# Mutational analysis of a nanobody designed against a DUF2835 protein

The target was a DUF2835 domain-containing protein from a Halieaceae bacterium, and the binder was a nanobody (VHH) directed at a site formed by helical and loop residues.

Target sequence, possibly one domain of the protein: MAHSIFSISLTTRQILPFYEGSKHRIVVKTERGTTISLPWSVLQPYVTDSGLTGSFVITYDAAGKWKEMRKL

Starting nanobody sequence: EVQLQASGGGLVQAGGSLRLSCAASGSRIRILKTAWYRQSPGKERELVAKSRGGRTDYADSVKGRFTISNDAAKNTVDLQMNSLKPEDTAVYYCNARLYVESPDRDSFRSVWGQGTQVTVSS

Numbering runs sequentially along each chain and follows no antibody scheme. The site comprised target residues T12, R13, I15, L16, F18, Y19 and E20 in helical structure, and G21, V47, T48, D49 and S50 in loops. All structures and mutational effects were computed, and none was measured experimentally.

In the starting model, nanobody residues L32 and K33 (CDR1), R52 (CDR2), and R97 and F108 (CDR3) surrounded target Y19, while salt bridges reached target R13, E20 and D49. Each variant was made from, and compared with, the best design so far, termed the baseline.

## R97L, Y99V, S107T and F108S

The CDR3 combination of R97L, Y99V, S107T and F108S was computed to be highly unfavorable. R97 had hydrogen-bonded to target Y19 and paired with target D49, and Y99 had rested on target T12, R13 and L16. F108 had spanned the helical and loop parts of the site, whereas S107 only grazed it. The variant could not be placed reliably on the target. Losing a charge and two aromatic rings plausibly removed much of the interface, although no single mutation could be blamed.

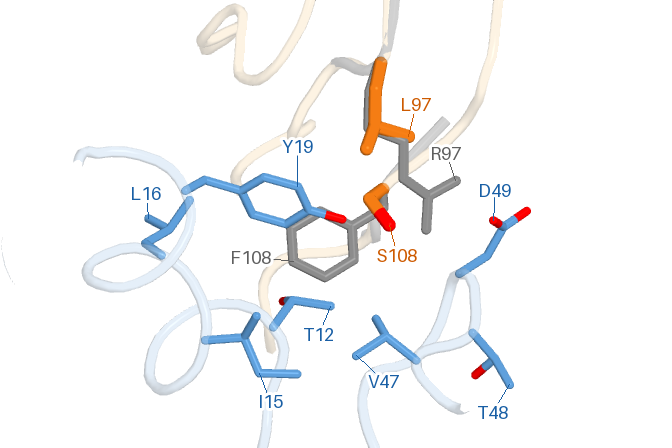
F108S and R97L laid onto the baseline pose, with old side chains in gray, new ones in orange, and target residues including I15, Y19 and D49 in blue. Only one of the repeated predictions is pictured each time, with dashes for its possible hydrogen bonds; the text counts only contacts that most of the models share.

## S107Y

S107Y, in CDR3, was predicted to stabilize the complex and was carried forward. Like the serine, the tyrosine made only marginal contact with target T12 and D49, so the contacts did not explain the gain.

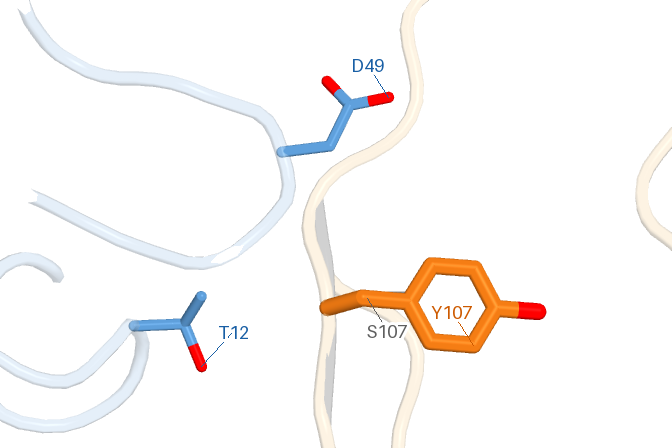
S107Y beside target T12 and D49.

## Y99F, D106N and S110T

With the CDR3 mutations Y99F, D106N and S110T, predicted binding was stronger, and this variant became the baseline. In the preceding model Y99 lay against target T12 and L16, and F99, lacking the hydroxyl, also reached target R13. D106N gave up a backbone hydrogen bond to target T12 and a salt bridge with R13, but nanobody E101 now paired with that arginine. Position 110 had no persistent contact before or after. Better ring packing and the exchange of acidic partners may have helped, but the mutations were not tested separately.

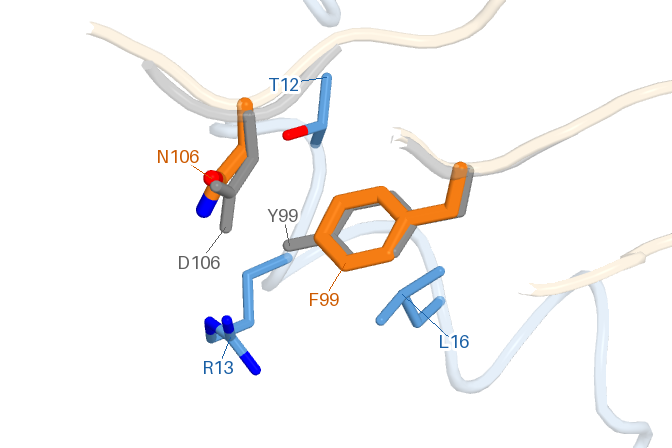
Y99F and D106N with target T12, R13 and L16.

## D57E

D57E, in CDR2, left predicted binding essentially unchanged, and the baseline was kept. Neither acid engaged the target steadily, so the extra methylene presumably had nothing to act on.

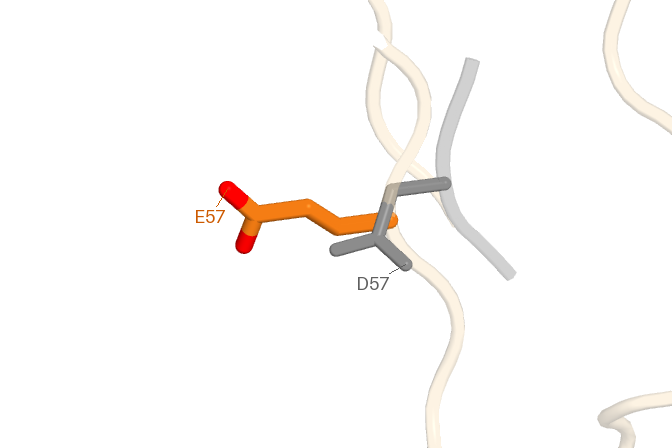
D57E, with no target residue near enough to be drawn.

## L32F, R52K and F108N

Together, L32F, R52K and F108N were predicted to destabilize the complex severely. L32 had packed against target L16 and Y19, and R52 had hydrogen-bonded to the backbone of target F18. F108 had contacted target T12, I15, Y19, V47 and D49. No dependable binding pose emerged. A small polar amide seems ill suited to that largely nonpolar patch, although the other mutations may have contributed.

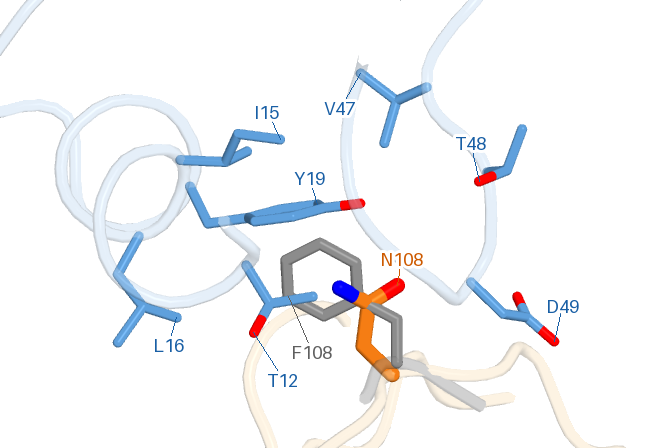
F108N superimposed on the baseline pose, with target residues including I15, Y19 and V47.

## R30H, L32H, F99L and R109N

Predicted binding was much weaker with R30H, L32H, F99L and R109N. The salt bridges from R30 (CDR1) to target E20 and from R109 (CDR3) to target D49 disappeared, and the nanobody shifted. H30 lay against target L16, Y19 and E20, H32 hydrogen-bonded to target Y19 and Q44, and L99 rested on target L16 and Y19. The unmutated R52 and R97 lost their hydrogen bonds to the target, and K33 left target Y19. The new contacts apparently could not make up for the original arrangement.

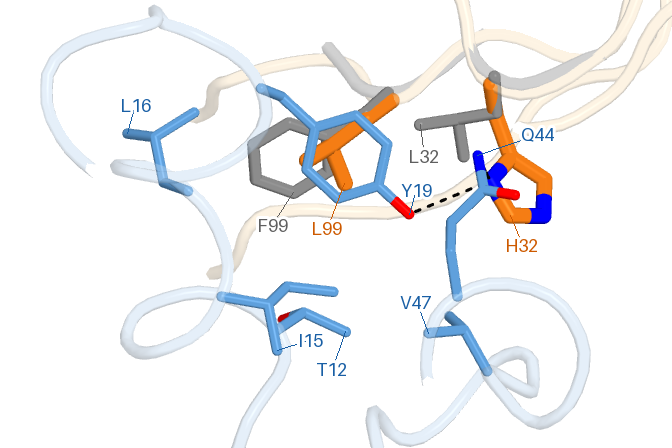
L32H and F99L, with the old binder laid onto the new pose, near target L16, Y19, Q44 and V47.

## D104S

The CDR3 mutation D104S was computed to be neutral, so the baseline stood. Neither side chain held a lasting contact with the target. A main-chain hydrogen bond appeared between nanobody G53 and target Y19, without evident benefit.

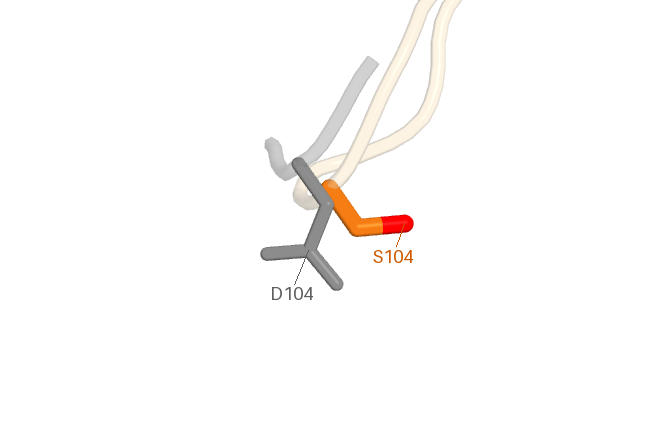
D104S, with no target residue within drawing range.

## F108G

F108G alone was computed to be strongly unfavorable. It deleted the CDR3 ring that lay among target T12, I15, Y19, V47 and D49, and the model no longer settled on a pose. Glycine can still form the main-chain hydrogen bond that F108 made with target D49, so lost packing, perhaps with added loop flexibility, was the likelier cause.

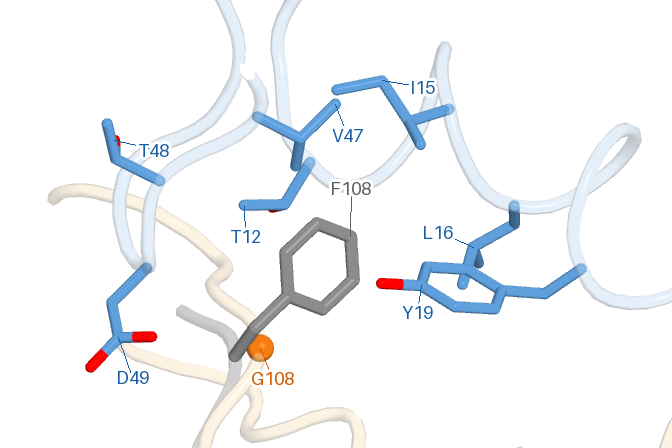
F108G overlaid on the baseline pose, with target T12, I15, Y19, V47 and D49 among the residues shown.

## F108H

F108H was predicted to destabilize the complex greatly. Histidine preserved a flat ring, yet the nanobody again could not be positioned with confidence. This suggested that the surface around target I15, Y19 and V47 called for the size and hydrophobicity of phenylalanine, and that aromaticity alone was insufficient.

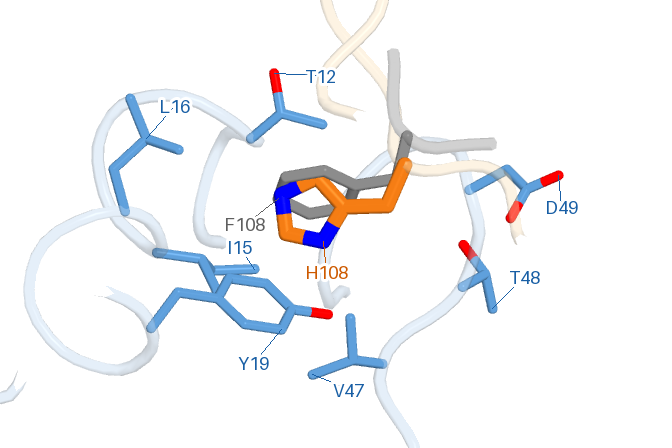
F108H laid onto the baseline pose near target I15, Y19, V47 and D49.

## L32Q, F99V, F108I and R109P

The variant carrying L32Q, F99V, F108I and R109P had far weaker predicted binding. It put an amide where leucine had met target L16 and Y19, exchanged two interface rings for smaller branched side chains, and removed an arginine that had paired with target D49. Proline may also have distorted the backbone beside position 108. Without a trustworthy pose, these possibilities remained unresolved.

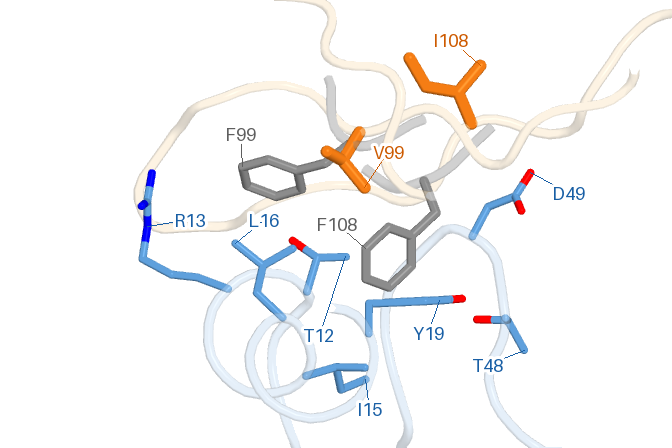
F108I and F99V on the baseline pose, with target residues including T12, R13, L16 and Y19.

## R30M

R30M, in CDR1, was computed to be unfavorable. Arginine had formed a salt bridge with target E20, which the long but uncharged methionine only brushed. The charge pair therefore appeared useful, although its loss cost less than replacing F108.

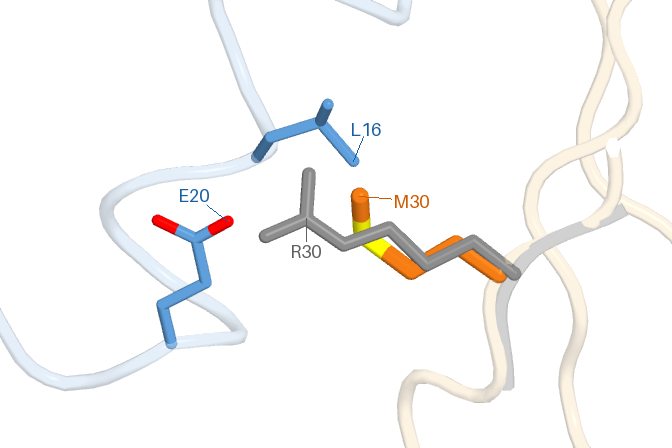
R30M with target L16 and E20.

## L32M, R52H, R97P and F108W

Combining L32M, R52H, R97P and F108W was predicted to be highly destabilizing. All four original residues had touched target Y19, and no reliable pose was found after their replacement. Proline could not reproduce the polar bonds from R97 to target Y19 and D49, and tryptophan may have been too bulky, but neither effect was isolated.

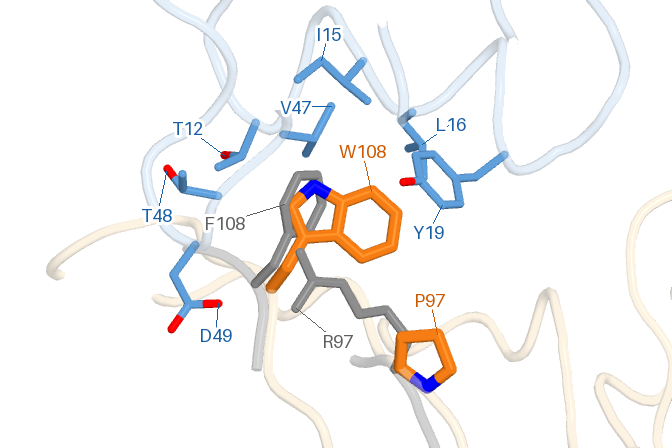
F108W and R97P near target I15, Y19, V47 and D49.

## F99S

Predicted binding became much weaker with F99S alone. The CDR3 phenylalanine had covered target T12, R13 and L16, whereas serine scarcely reached L16. Nanobody K33 also lost its packing against target Y19, although G53 gained a main-chain hydrogen bond to that residue. This helical face seemed to need the broad surface of a large side chain.

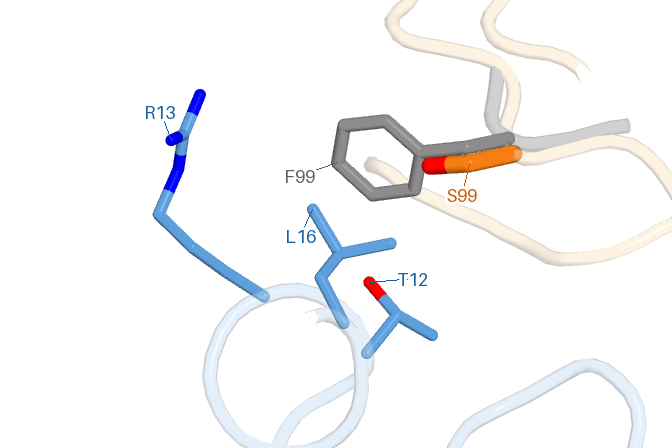
F99S with target T12, R13 and L16.

## K33I, R52E, D57E and D104S

The set of K33I, R52E, D57E and D104S was computed to be favorable and became the baseline. In CDR1, I33 still packed against target Y19, now without a charge beside the ring. In CDR2, E52 lost the arginine's hydrogen bond to the backbone of target F18 and only skimmed target F18 and Y19, while neighboring G53 formed a main-chain hydrogen bond with Y19.

D57E and D104S made no steady contacts and had each been neutral alone, and the G53 bond had appeared before without a gain. The benefit thus probably arose at position 33, position 52 or both.

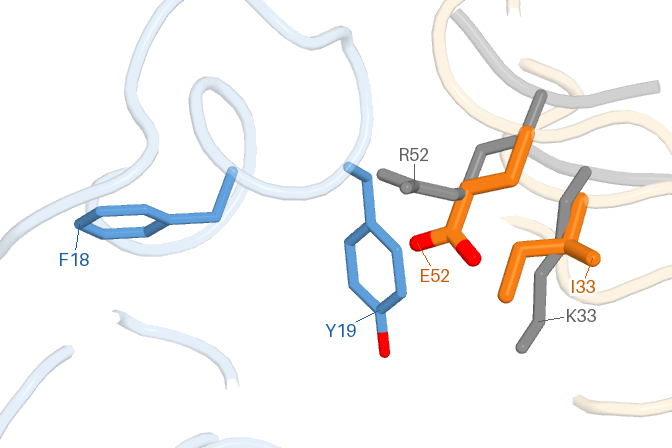
R52E and K33I beside target F18 and Y19.

## T56I

T56I, in CDR2, had no appreciable effect on predicted binding and was not retained. Neither residue consistently touched the target, so the added hydrophobic surface probably found no partner.

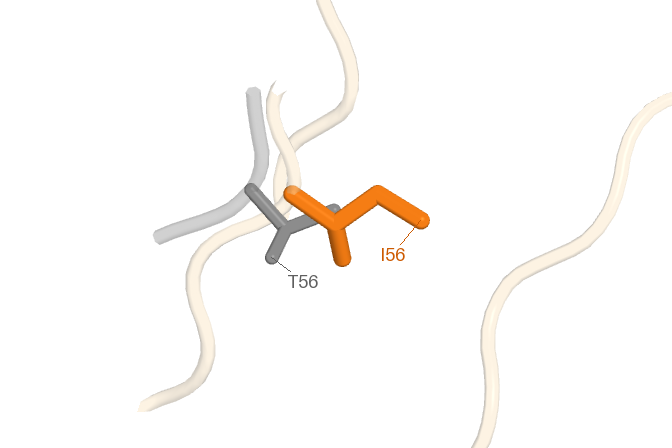
T56I, with no target residue close enough to appear.

## L32I, I33V, R97N and N106D

The mutations L32I, I33V, R97N and N106D were jointly predicted to destabilize the complex substantially. I32 and V33 still met target Y19, but position 32 lost target L16. The short N97 hardly reached Y19, and target D49 lost its salt bridges with both position 97 and R109. D106 regained its bonds to target T12 and R13, and E52 settled against target Y19, but these gains apparently did not offset the losses.

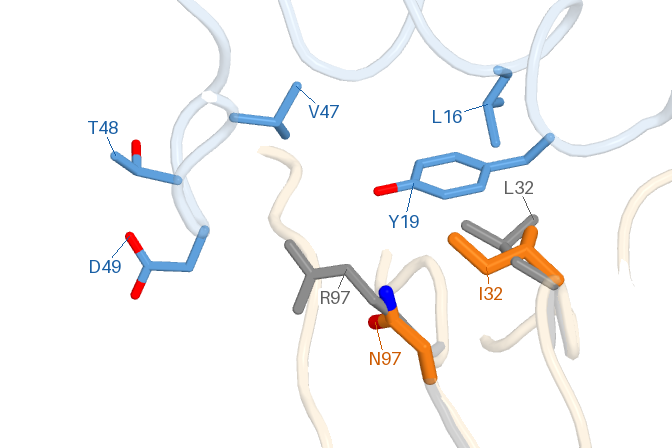
R97N and L32I with target L16, Y19, V47, T48 and D49.

## L32V, I33M, E52F and F99Y

Predicted binding was far weaker with L32V, I33M, E52F and F99Y. M33 maintained contact with target Y19, and F52 packed against target Y19, W40 and Q44. However, V32 no longer reached target L16, and Y99 no longer lay on target R13. The salt bridges from R97 to target D49 and from E101 to target R13 were also lost. Tyrosine had been accommodated at position 99 earlier, so the large penalty may have reflected several changes together.

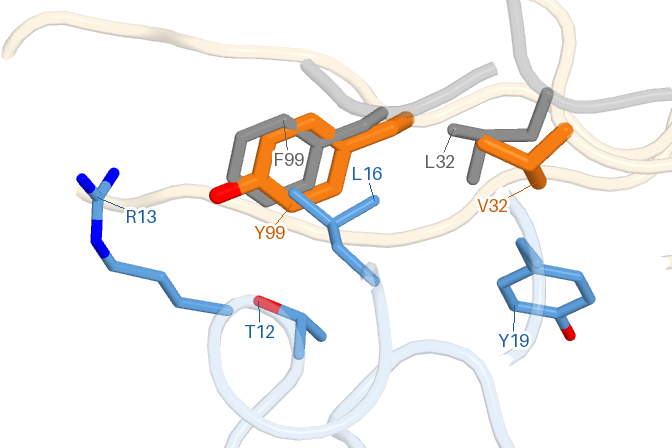
F99Y and L32V with target T12, R13, L16 and Y19.

## L32V, R97L, F99R and F108L

The combination of L32V, R97L, F99R and F108L was computed to be very unfavorable. It shrank two side chains that had packed against target Y19, removed the R97 charge that had paired with target D49, and introduced a positive charge where F99 had met target R13. Poorer packing and repulsion were plausible causes, but the pose was too uncertain to assign new contacts.

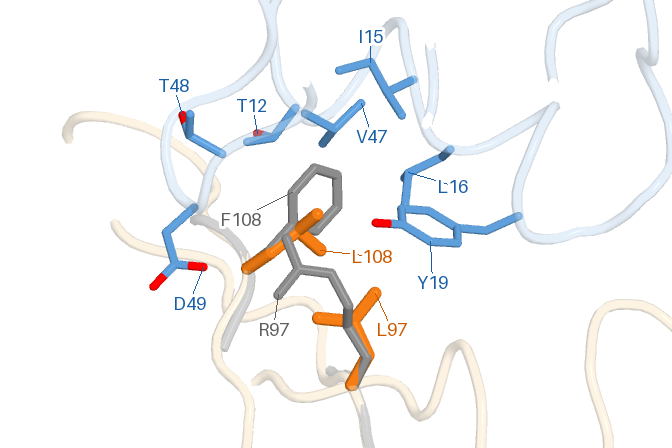
F108L and R97L superimposed on the baseline pose near target I15, Y19, V47 and D49.

## The resulting design and the preferences of the site

The best design was the baseline established by K33I, R52E, D57E and D104S, which also carried the earlier S107Y, Y99F, D106N and S110T. Its predicted binding was much stronger than that of the starting nanobody, although the interface was modelled with only moderate confidence.

Final nanobody sequence: EVQLQASGGGLVQAGGSLRLSCAASGSRIRILITAWYRQSPGKERELVAKSEGGRTEYADSVKGRFTISNDAAKNTVDLQMNSLKPEDTAVYYCNARLFVESPSRNYFRTVWGQGTQVTVSS

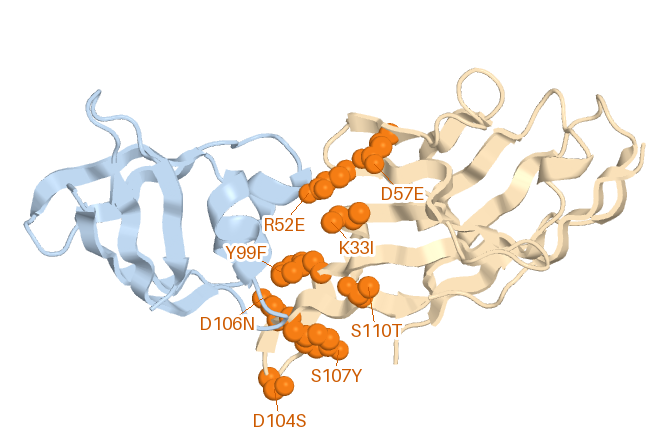
The whole final complex, with the target in pale blue, the nanobody in pale orange, and side chains that differ from the start as orange spheres.

The predictions favored a binder that laid nonpolar side chains over target I15, L16 and Y19. The clearest evidence supported phenylalanine at nanobody position 108, bridging helix and loop, and a large ring at position 99, with phenylalanine in the best design. Leucine at 32 reached both target L16 and Y19, and isoleucine suited position 33, although these positions were changed only in combinations.

Around this core, the predictions favored complementary charges on the nanobody: R30 facing target E20, E101 facing target R13, and R97 and R109 facing target D49, with R97 also hydrogen-bonding to target Y19. Of these, only R30 was tested alone. Single mutations at the noncontacting positions 56, 57 and 104 made little difference. The predictions argued against small or polar residues at 99 and 108, against neutralizing R30, and against combinations that replaced L32, R97, F108 or R109.